# Designing a minibinder for an HTH deoR-type domain-containing protein

The target is an HTH deoR-type domain-containing protein from Candidatus Kaiserbacteria.

Target sequence: MRDFLVKARVTIQDRKRKKRDKIMEALSKKNKITNDEVEKLLYISDATATRYLSVLVKEGKIQKVGTAGSGVAYTKL

Starting design: HNFSPAERERRQDIDQAMREVAEGTRSPSIKRQAEELVRAIRAGEGSVSVLNQRALRIFRAAGLTEAANVLQELYKEIMQ

Backbone model:
């Protein structure tokens, strides 16, 4: 069982990293990305997209931008 | 090859997990279930969704809660 768990945990982290990299790649092509665009890009839920974007904000790779009532977007730092 | 790279990788992960269950269990019933799942995988039978559910059931019956949780998270990250 230990071999399965070790391999599985590495795979999980690698797949999460690849999804975050896809967000950064998209931002290399356009200046802003929204939660909805991340949902469509990665085929994930709103909550999951927010979680990925929050990690990237905490890492200092993107910043949250927008005004009240206009909708929120994220830009590359 | 009827399987995408993601499906093939998933089938291999379940195969390895079930072989480890079969080798480590004291339960003849759990051993038989794990071995039957391995045979189904190698025969190309079943969808990844069905194989994943069978594997989760075997893990839970064997009391392997951590393994069940990890398998479920792995399925989410690979298939979605």

All structures and binding effects here are computed rather than measured, and they may be mistaken.

## Round 1: D13F

D13F, in the binder's first helix, gives a better predicted binder. The aspartate forms a salt bridge with target K7, whereas the phenylalanine lies against target F4, K7, A8 and T11. Much of this patch is nonpolar, so a neutral side chain probably suits it better than a carboxylate, which is costly to pull out of water. This design becomes the incumbent.

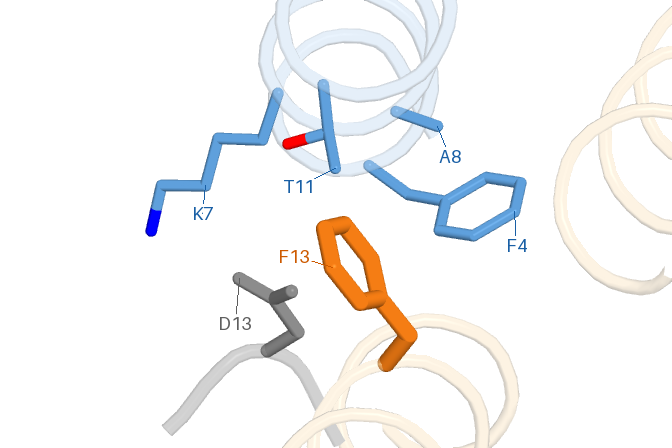
D13F beside target F4, K7, A8 and T11, with the old side chain in gray, the new one in orange and target residues in blue. Each close-up shows one of several predicted models, with close polar atoms joined by dashes; the description keeps to bonds found in a majority of the models.

## Round 2: A6R

With A6R, also in helix 1, the modelled interaction is about as strong as before. Neither the alanine nor the arginine makes a lasting contact with the target here, and the incumbent stays.

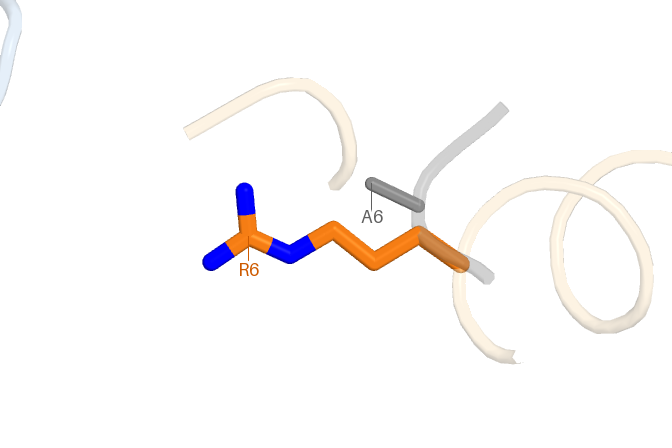
A6R, with no target residue near enough to be drawn.

## Round 3: V70H

V70H, in helix 4, is computed to be highly unfavorable and is discarded. The valine rests against target L5 and R9. The histidine variant yields no reliable pose, so its contacts cannot be read, but a larger, polar ring plausibly fits badly where a compact hydrocarbon sat.

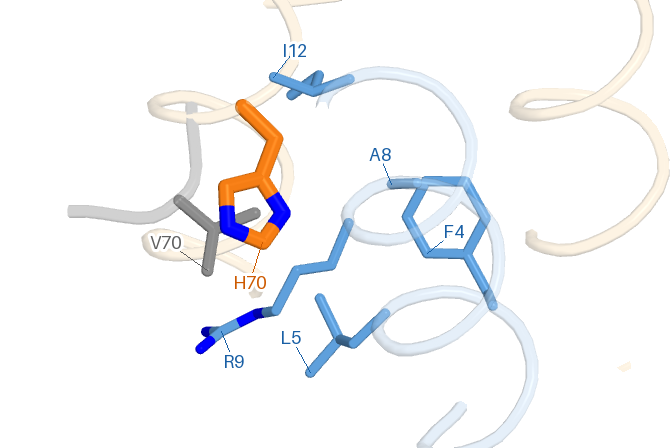
V70H with target F4, L5, A8, R9 and I12.

## Round 4: E77L

Making the replacement E77L in helix 4 leaves predicted binding essentially unchanged. The glutamate touches target K16, forms salt bridges with target K19 and R51, and hydrogen bonds to target Y52 and, through its backbone, to K19. Leucine instead leans on target I12 and K16, while binder V70 gains target F4 and binder I78 loses target T11. Nonpolar contact seems to compensate for the polar network, and the incumbent keeps E77.

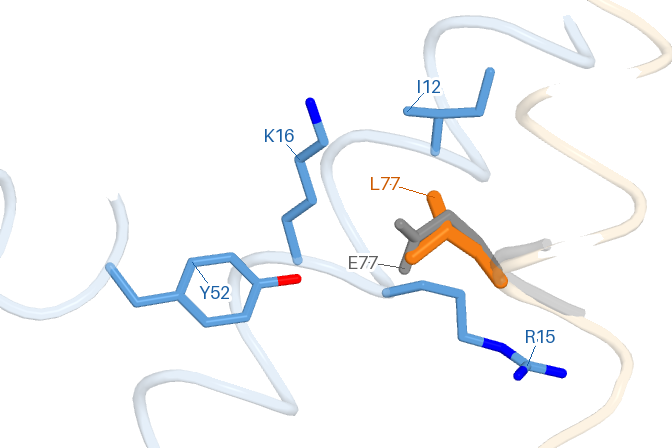
E77L with target I12, R15, K16 and Y52, the old binder superimposed on the new pose.

## Round 5: I78L

I78L, near the end of helix 4, is computed to be neutral. The isoleucine touches target T11, the leucine touches target R15, and binder Q80 picks up target I44. The two isomers apparently trade contacts of similar worth, and I78 stays.

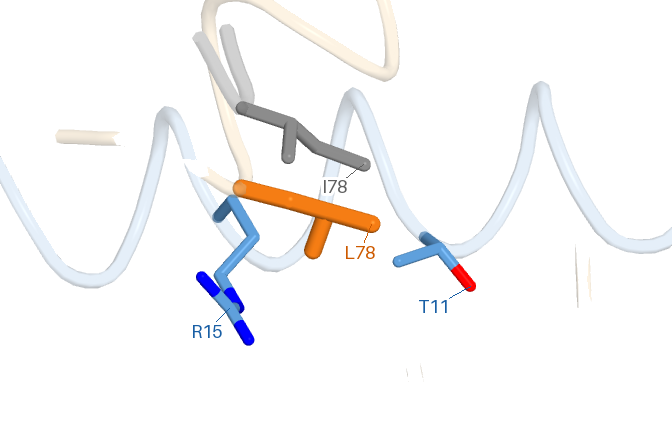
I78L beside target T11 and R15.

## Round 6: F59L

The modelled interaction gets stronger with F59L, in helix 3. The phenylalanine sits against target M1 and F4, but the leucine only grazes M1, and binder I78 loses its contact with target T11. The contacts do not explain the gain, though a smaller side chain might let its neighbors settle more comfortably. The incumbent now carries D13F/F59L.

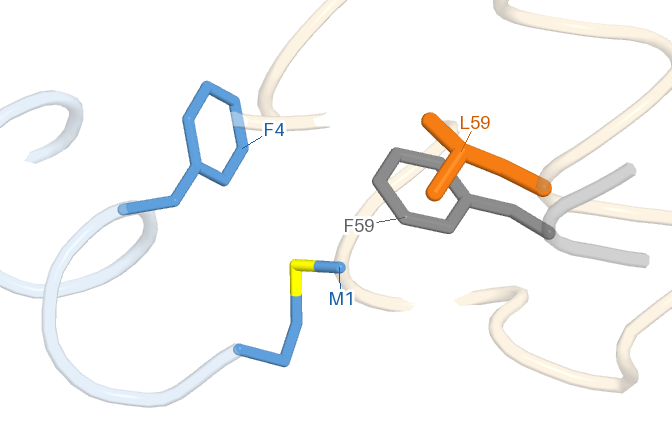
F59L beside target M1 and F4.

## Round 7: E45D

E45D, in a binder loop, gives neither a better nor a poorer predicted binder. Both acids lack a steady partner on the target, so shortening the side chain has little to act on. The replacement is not kept.

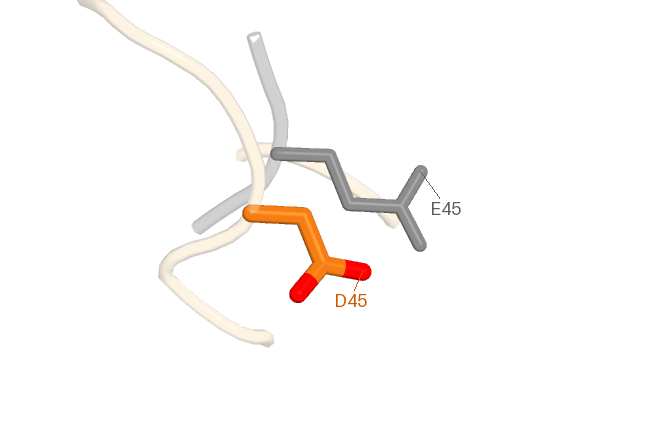
E45D, with no target residue close enough to show.

## Round 8: E20R/E77M

E20R/E77M, spanning helices 1 and 4, is computed to be unfavorable. Binder E20 hydrogen bonds to the backbone of target M1 and F4, though it lies near the like charge of target D3. Arginine turns that repulsion into a salt bridge but loses the hydrogen bonds and the contact with F4.

At binder position 77, methionine stretches along target I12, R15, K16 and K19, giving up the glutamate's salt bridge and hydrogen bonds. Either replacement, or both, could be responsible, and neither is carried forward.

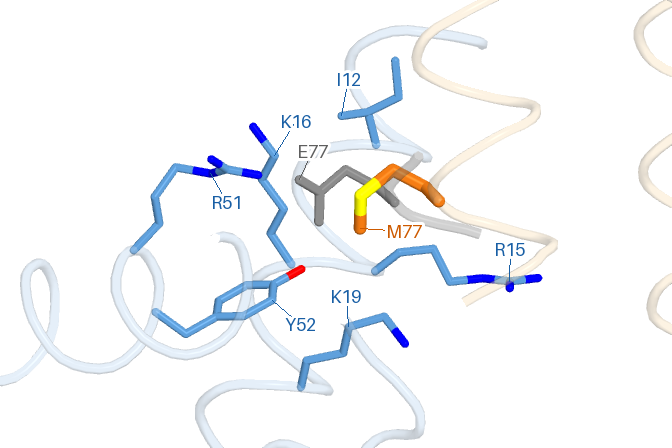
E77M with target I12, R15, K16, K19, R51 and Y52.

## Round 9: A6R/R10I

A6R/R10I, both in helix 1, makes a better predicted binder. Where the alanine had no partner, R6 hydrogen bonds to the backbone of target L42 and Y43, despite the nearby positive charge of target R15. Binder position 10 has no steady target contact before or after. Farther along the binder, K76 meets target R51, I78 meets target R15 and Q80 forms a backbone hydrogen bond with target S45, while L74 loses target A8.

A6R alone was neutral on an earlier incumbent, and R10I is not tested alone, so the gain belongs to the pair. Removing one arginine may help the other settle beside a positively charged surface. Both join the incumbent.

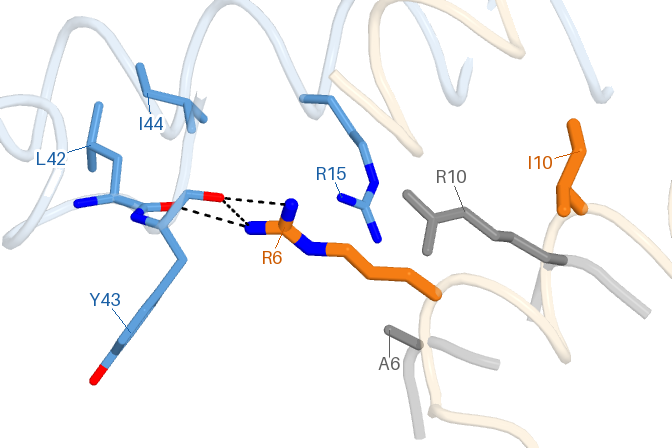
A6R/R10I with target R15, L42, Y43 and I44.

## Round 10: F13Q

Predicted binding holds about level with F13Q. Glutamine only brushes target F4, K7, A8 and T11, which the ring covers, while binder E20 and Q80 gain hydrogen bonds involving target D3 and S45, respectively. An aromatic ring is therefore not essential here, and the gain in round 1 may owe much to removing the aspartate. F13 stays.

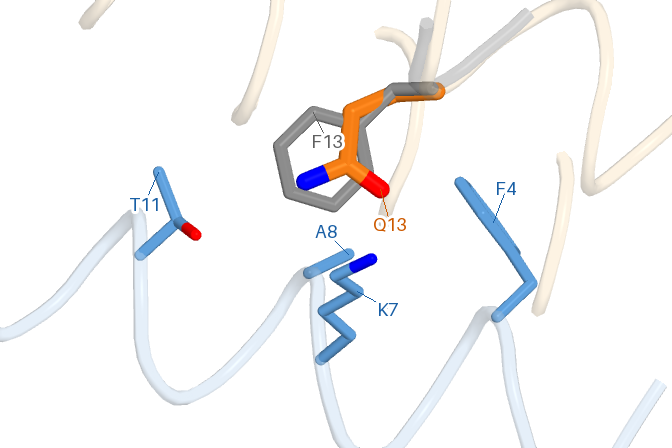
F13Q beside target F4, K7, A8 and T11.

## Round 11: F13M/I78Q

The modelled interaction gets weaker with F13M/I78Q, which is set aside. Methionine keeps the ring's contacts with target F4, K7 and A8 but not T11. Glutamine stays against target R15 and adds a hydrogen bond to it, while binder K76 no longer rests on target R51. Since position 13 tolerates glutamine, the loss of a hydrocarbon at 78 is a reasonable suspect, but the two effects are not separated.

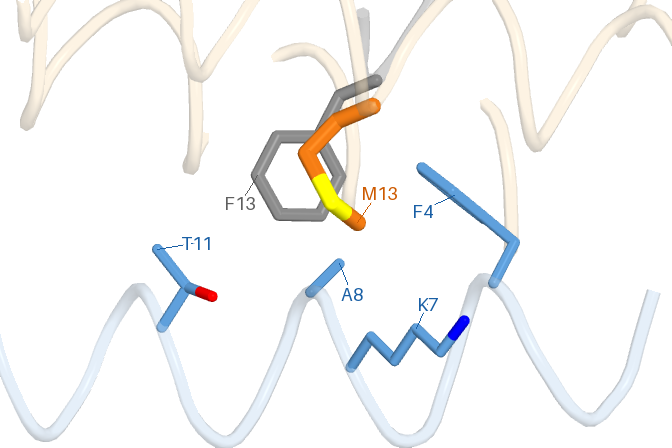
F13M beside target F4, K7, A8 and T11.

## Round 12: K76H

K76H, in helix 4, produces a poorer predicted binder. The lysine lies against target R51 despite their shared charge, and histidine instead hydrogen bonds to target T48 and R51. That looks attractive locally, but binder Q80 loses its backbone hydrogen bonds with target S45 and T48, gaining one to target K19. The likely cost is a displaced binder tail, and K76 is retained.

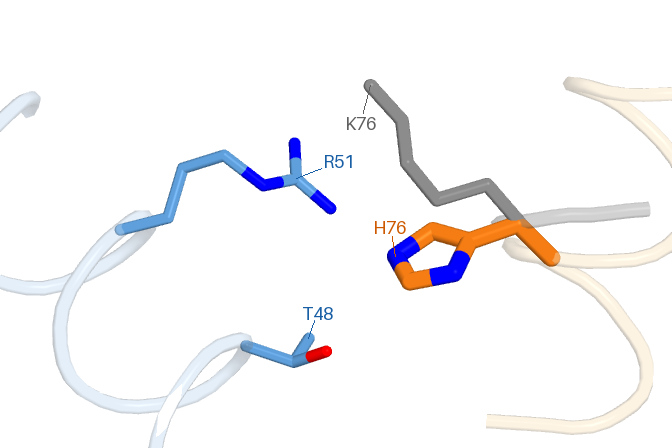
K76H beside target T48 and R51.

## Round 13: F13S/K76L

F13S/K76L is computed to be unfavorable and is dropped. Serine makes only glancing contact with target F4, leaving the ring's patch mostly uncovered, and leucine scarcely reaches target T48 and R51. Binder Q80 again loses its bond to target S45, and binder E66 slips off target L5. Both sites lose contact, so neither can be singled out.

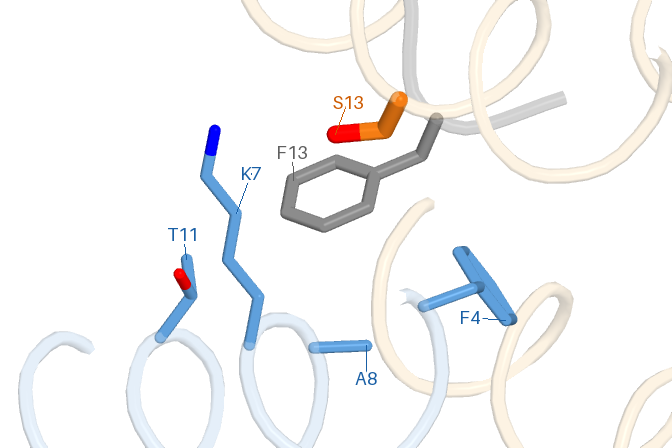
F13S with target F4, K7, A8 and T11.

## Round 14: R6E/E45D

With R6E/E45D, the modelled interaction weakens. Glutamate at binder position 6 hardly meets target R15, despite their opposite charges, and cannot donate the arginine's hydrogen bonds to the backbone of target L42 and Y43. Binder Q80 also loses its bonds to target S45 and T48. E45D still makes no steady contact and was neutral in round 7, so R6E is the likelier cause. The incumbent stands.

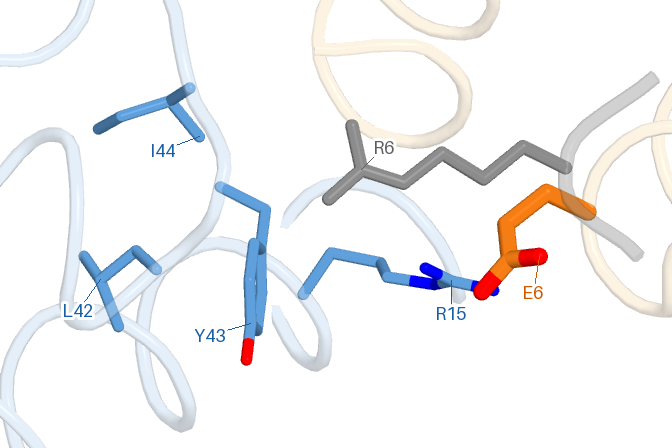
R6E with target R15, L42, Y43 and I44.

## Round 15: E77D

E77D gives a much poorer predicted binder and is rejected. The shorter acid forms salt bridges with target R15 and K19 but loses the glutamate's contacts with target K16, R51 and Y52, and binder K76 comes away from target R51. Leucine was tolerated here, so the lost polar bonds alone are an unlikely explanation. Aspartate may offer neither glutamate's reach nor leucine's nonpolar surface, and it is less favorable in a helix than either.

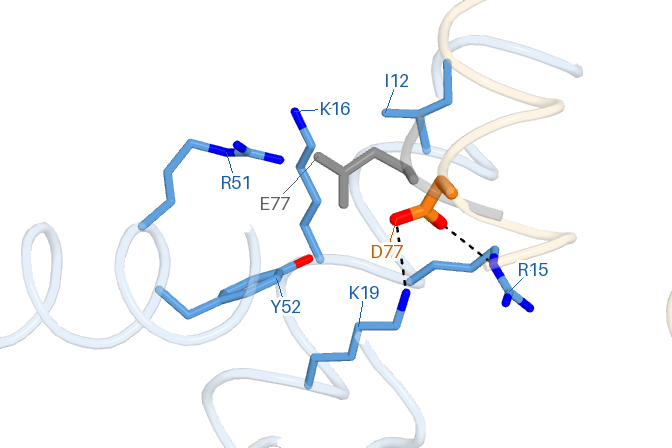
E77D with target I12, R15, K16, K19, R51 and Y52.

## Round 16: Q16N

Q16N, in helix 1, is computed to make little difference. The glutamine touches target F4, whereas asparagine hydrogen bonds to target D3. Binder A67 gains contact with target F4 as binder E20 loses it. These exchanges seem to balance, and Q16 stays.

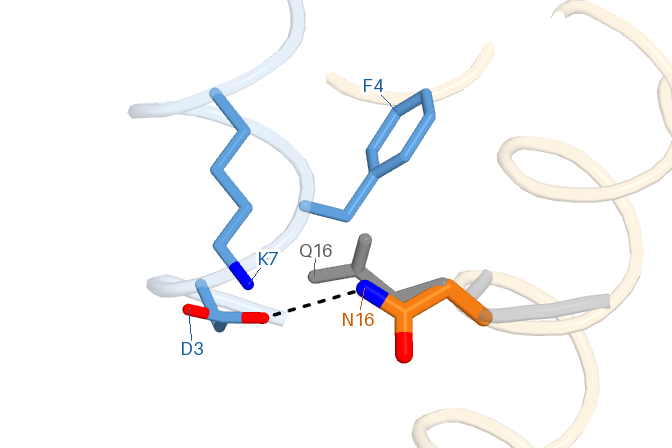
Q16N beside target D3, F4 and K7.

## Round 17: E20M

The modelled interaction stays much the same with E20M. Methionine touches only target M1, losing the glutamate's contact with target F4 and its hydrogen bonds to the backbone of both. It also removes the repulsion with target D3, which may offset those losses. The incumbent is unchanged.

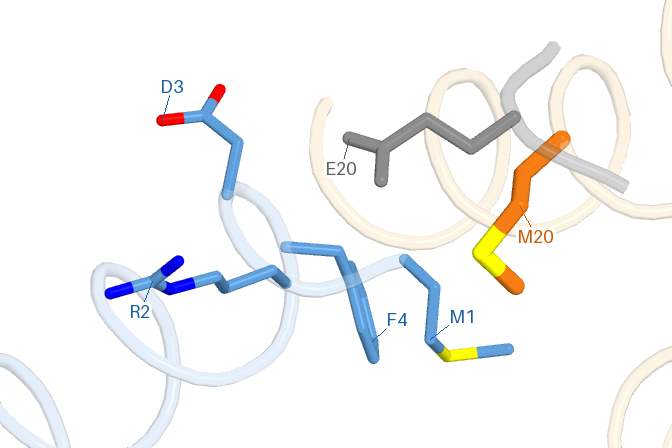
E20M beside target M1, R2, D3 and F4.

## The final design

The best design is the incumbent from round 9, carrying A6R/R10I/D13F/F59L. It is a far better predicted binder than the starting design, and its interface is modelled with confidence.

Final sequence: HNFSPREREIRQFIDQAMREVAEGTRSPSIKRQAEELVRAIRAGEGSVSVLNQRALRILRAAGLTEAANVLQELYKEIMQ

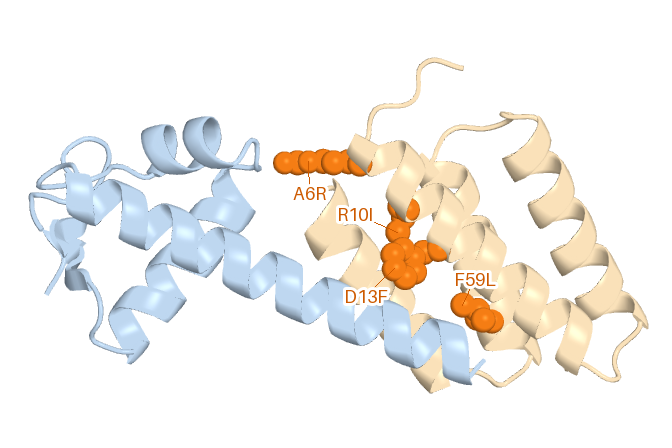
The final complex, with the target in pale blue, the binder in pale orange and side chains that differ from the start as orange spheres.

## What this target wants from a binder

The predictions favor a binder whose helices 1 and 4 cover the target's first helix with mostly nonpolar side chains. Binder F13, Q16, A17 and L71 surround target F4, binder V70 meets target L5 and R9, and binder L74 covers target T11 and I12. Position 13 does best with a sizeable neutral residue, phenylalanine or glutamine, rather than aspartate. Position 70 favors compact valine, position 78 accepts isoleucine or leucine, and position 59 prefers leucine to phenylalanine.

Around this core, binder E9, E66 and E73 pair with target R15, R9 and K16, respectively. Binder E77 reaches target K19, R51 and Y52, although leucine serves about as well. Binder R6, in the company of I10, bonds to the backbone of target L42 and Y43, and binder K76 appears to help hold the tail near target S45 and T48.

The predictions argue most strongly against histidine at 70 and aspartate at 77, and also against histidine at 76 and probably glutamate at 6. They also discourage choosing by charge alone, since a new salt bridge or a relieved repulsion can cost neighboring contacts that matter more.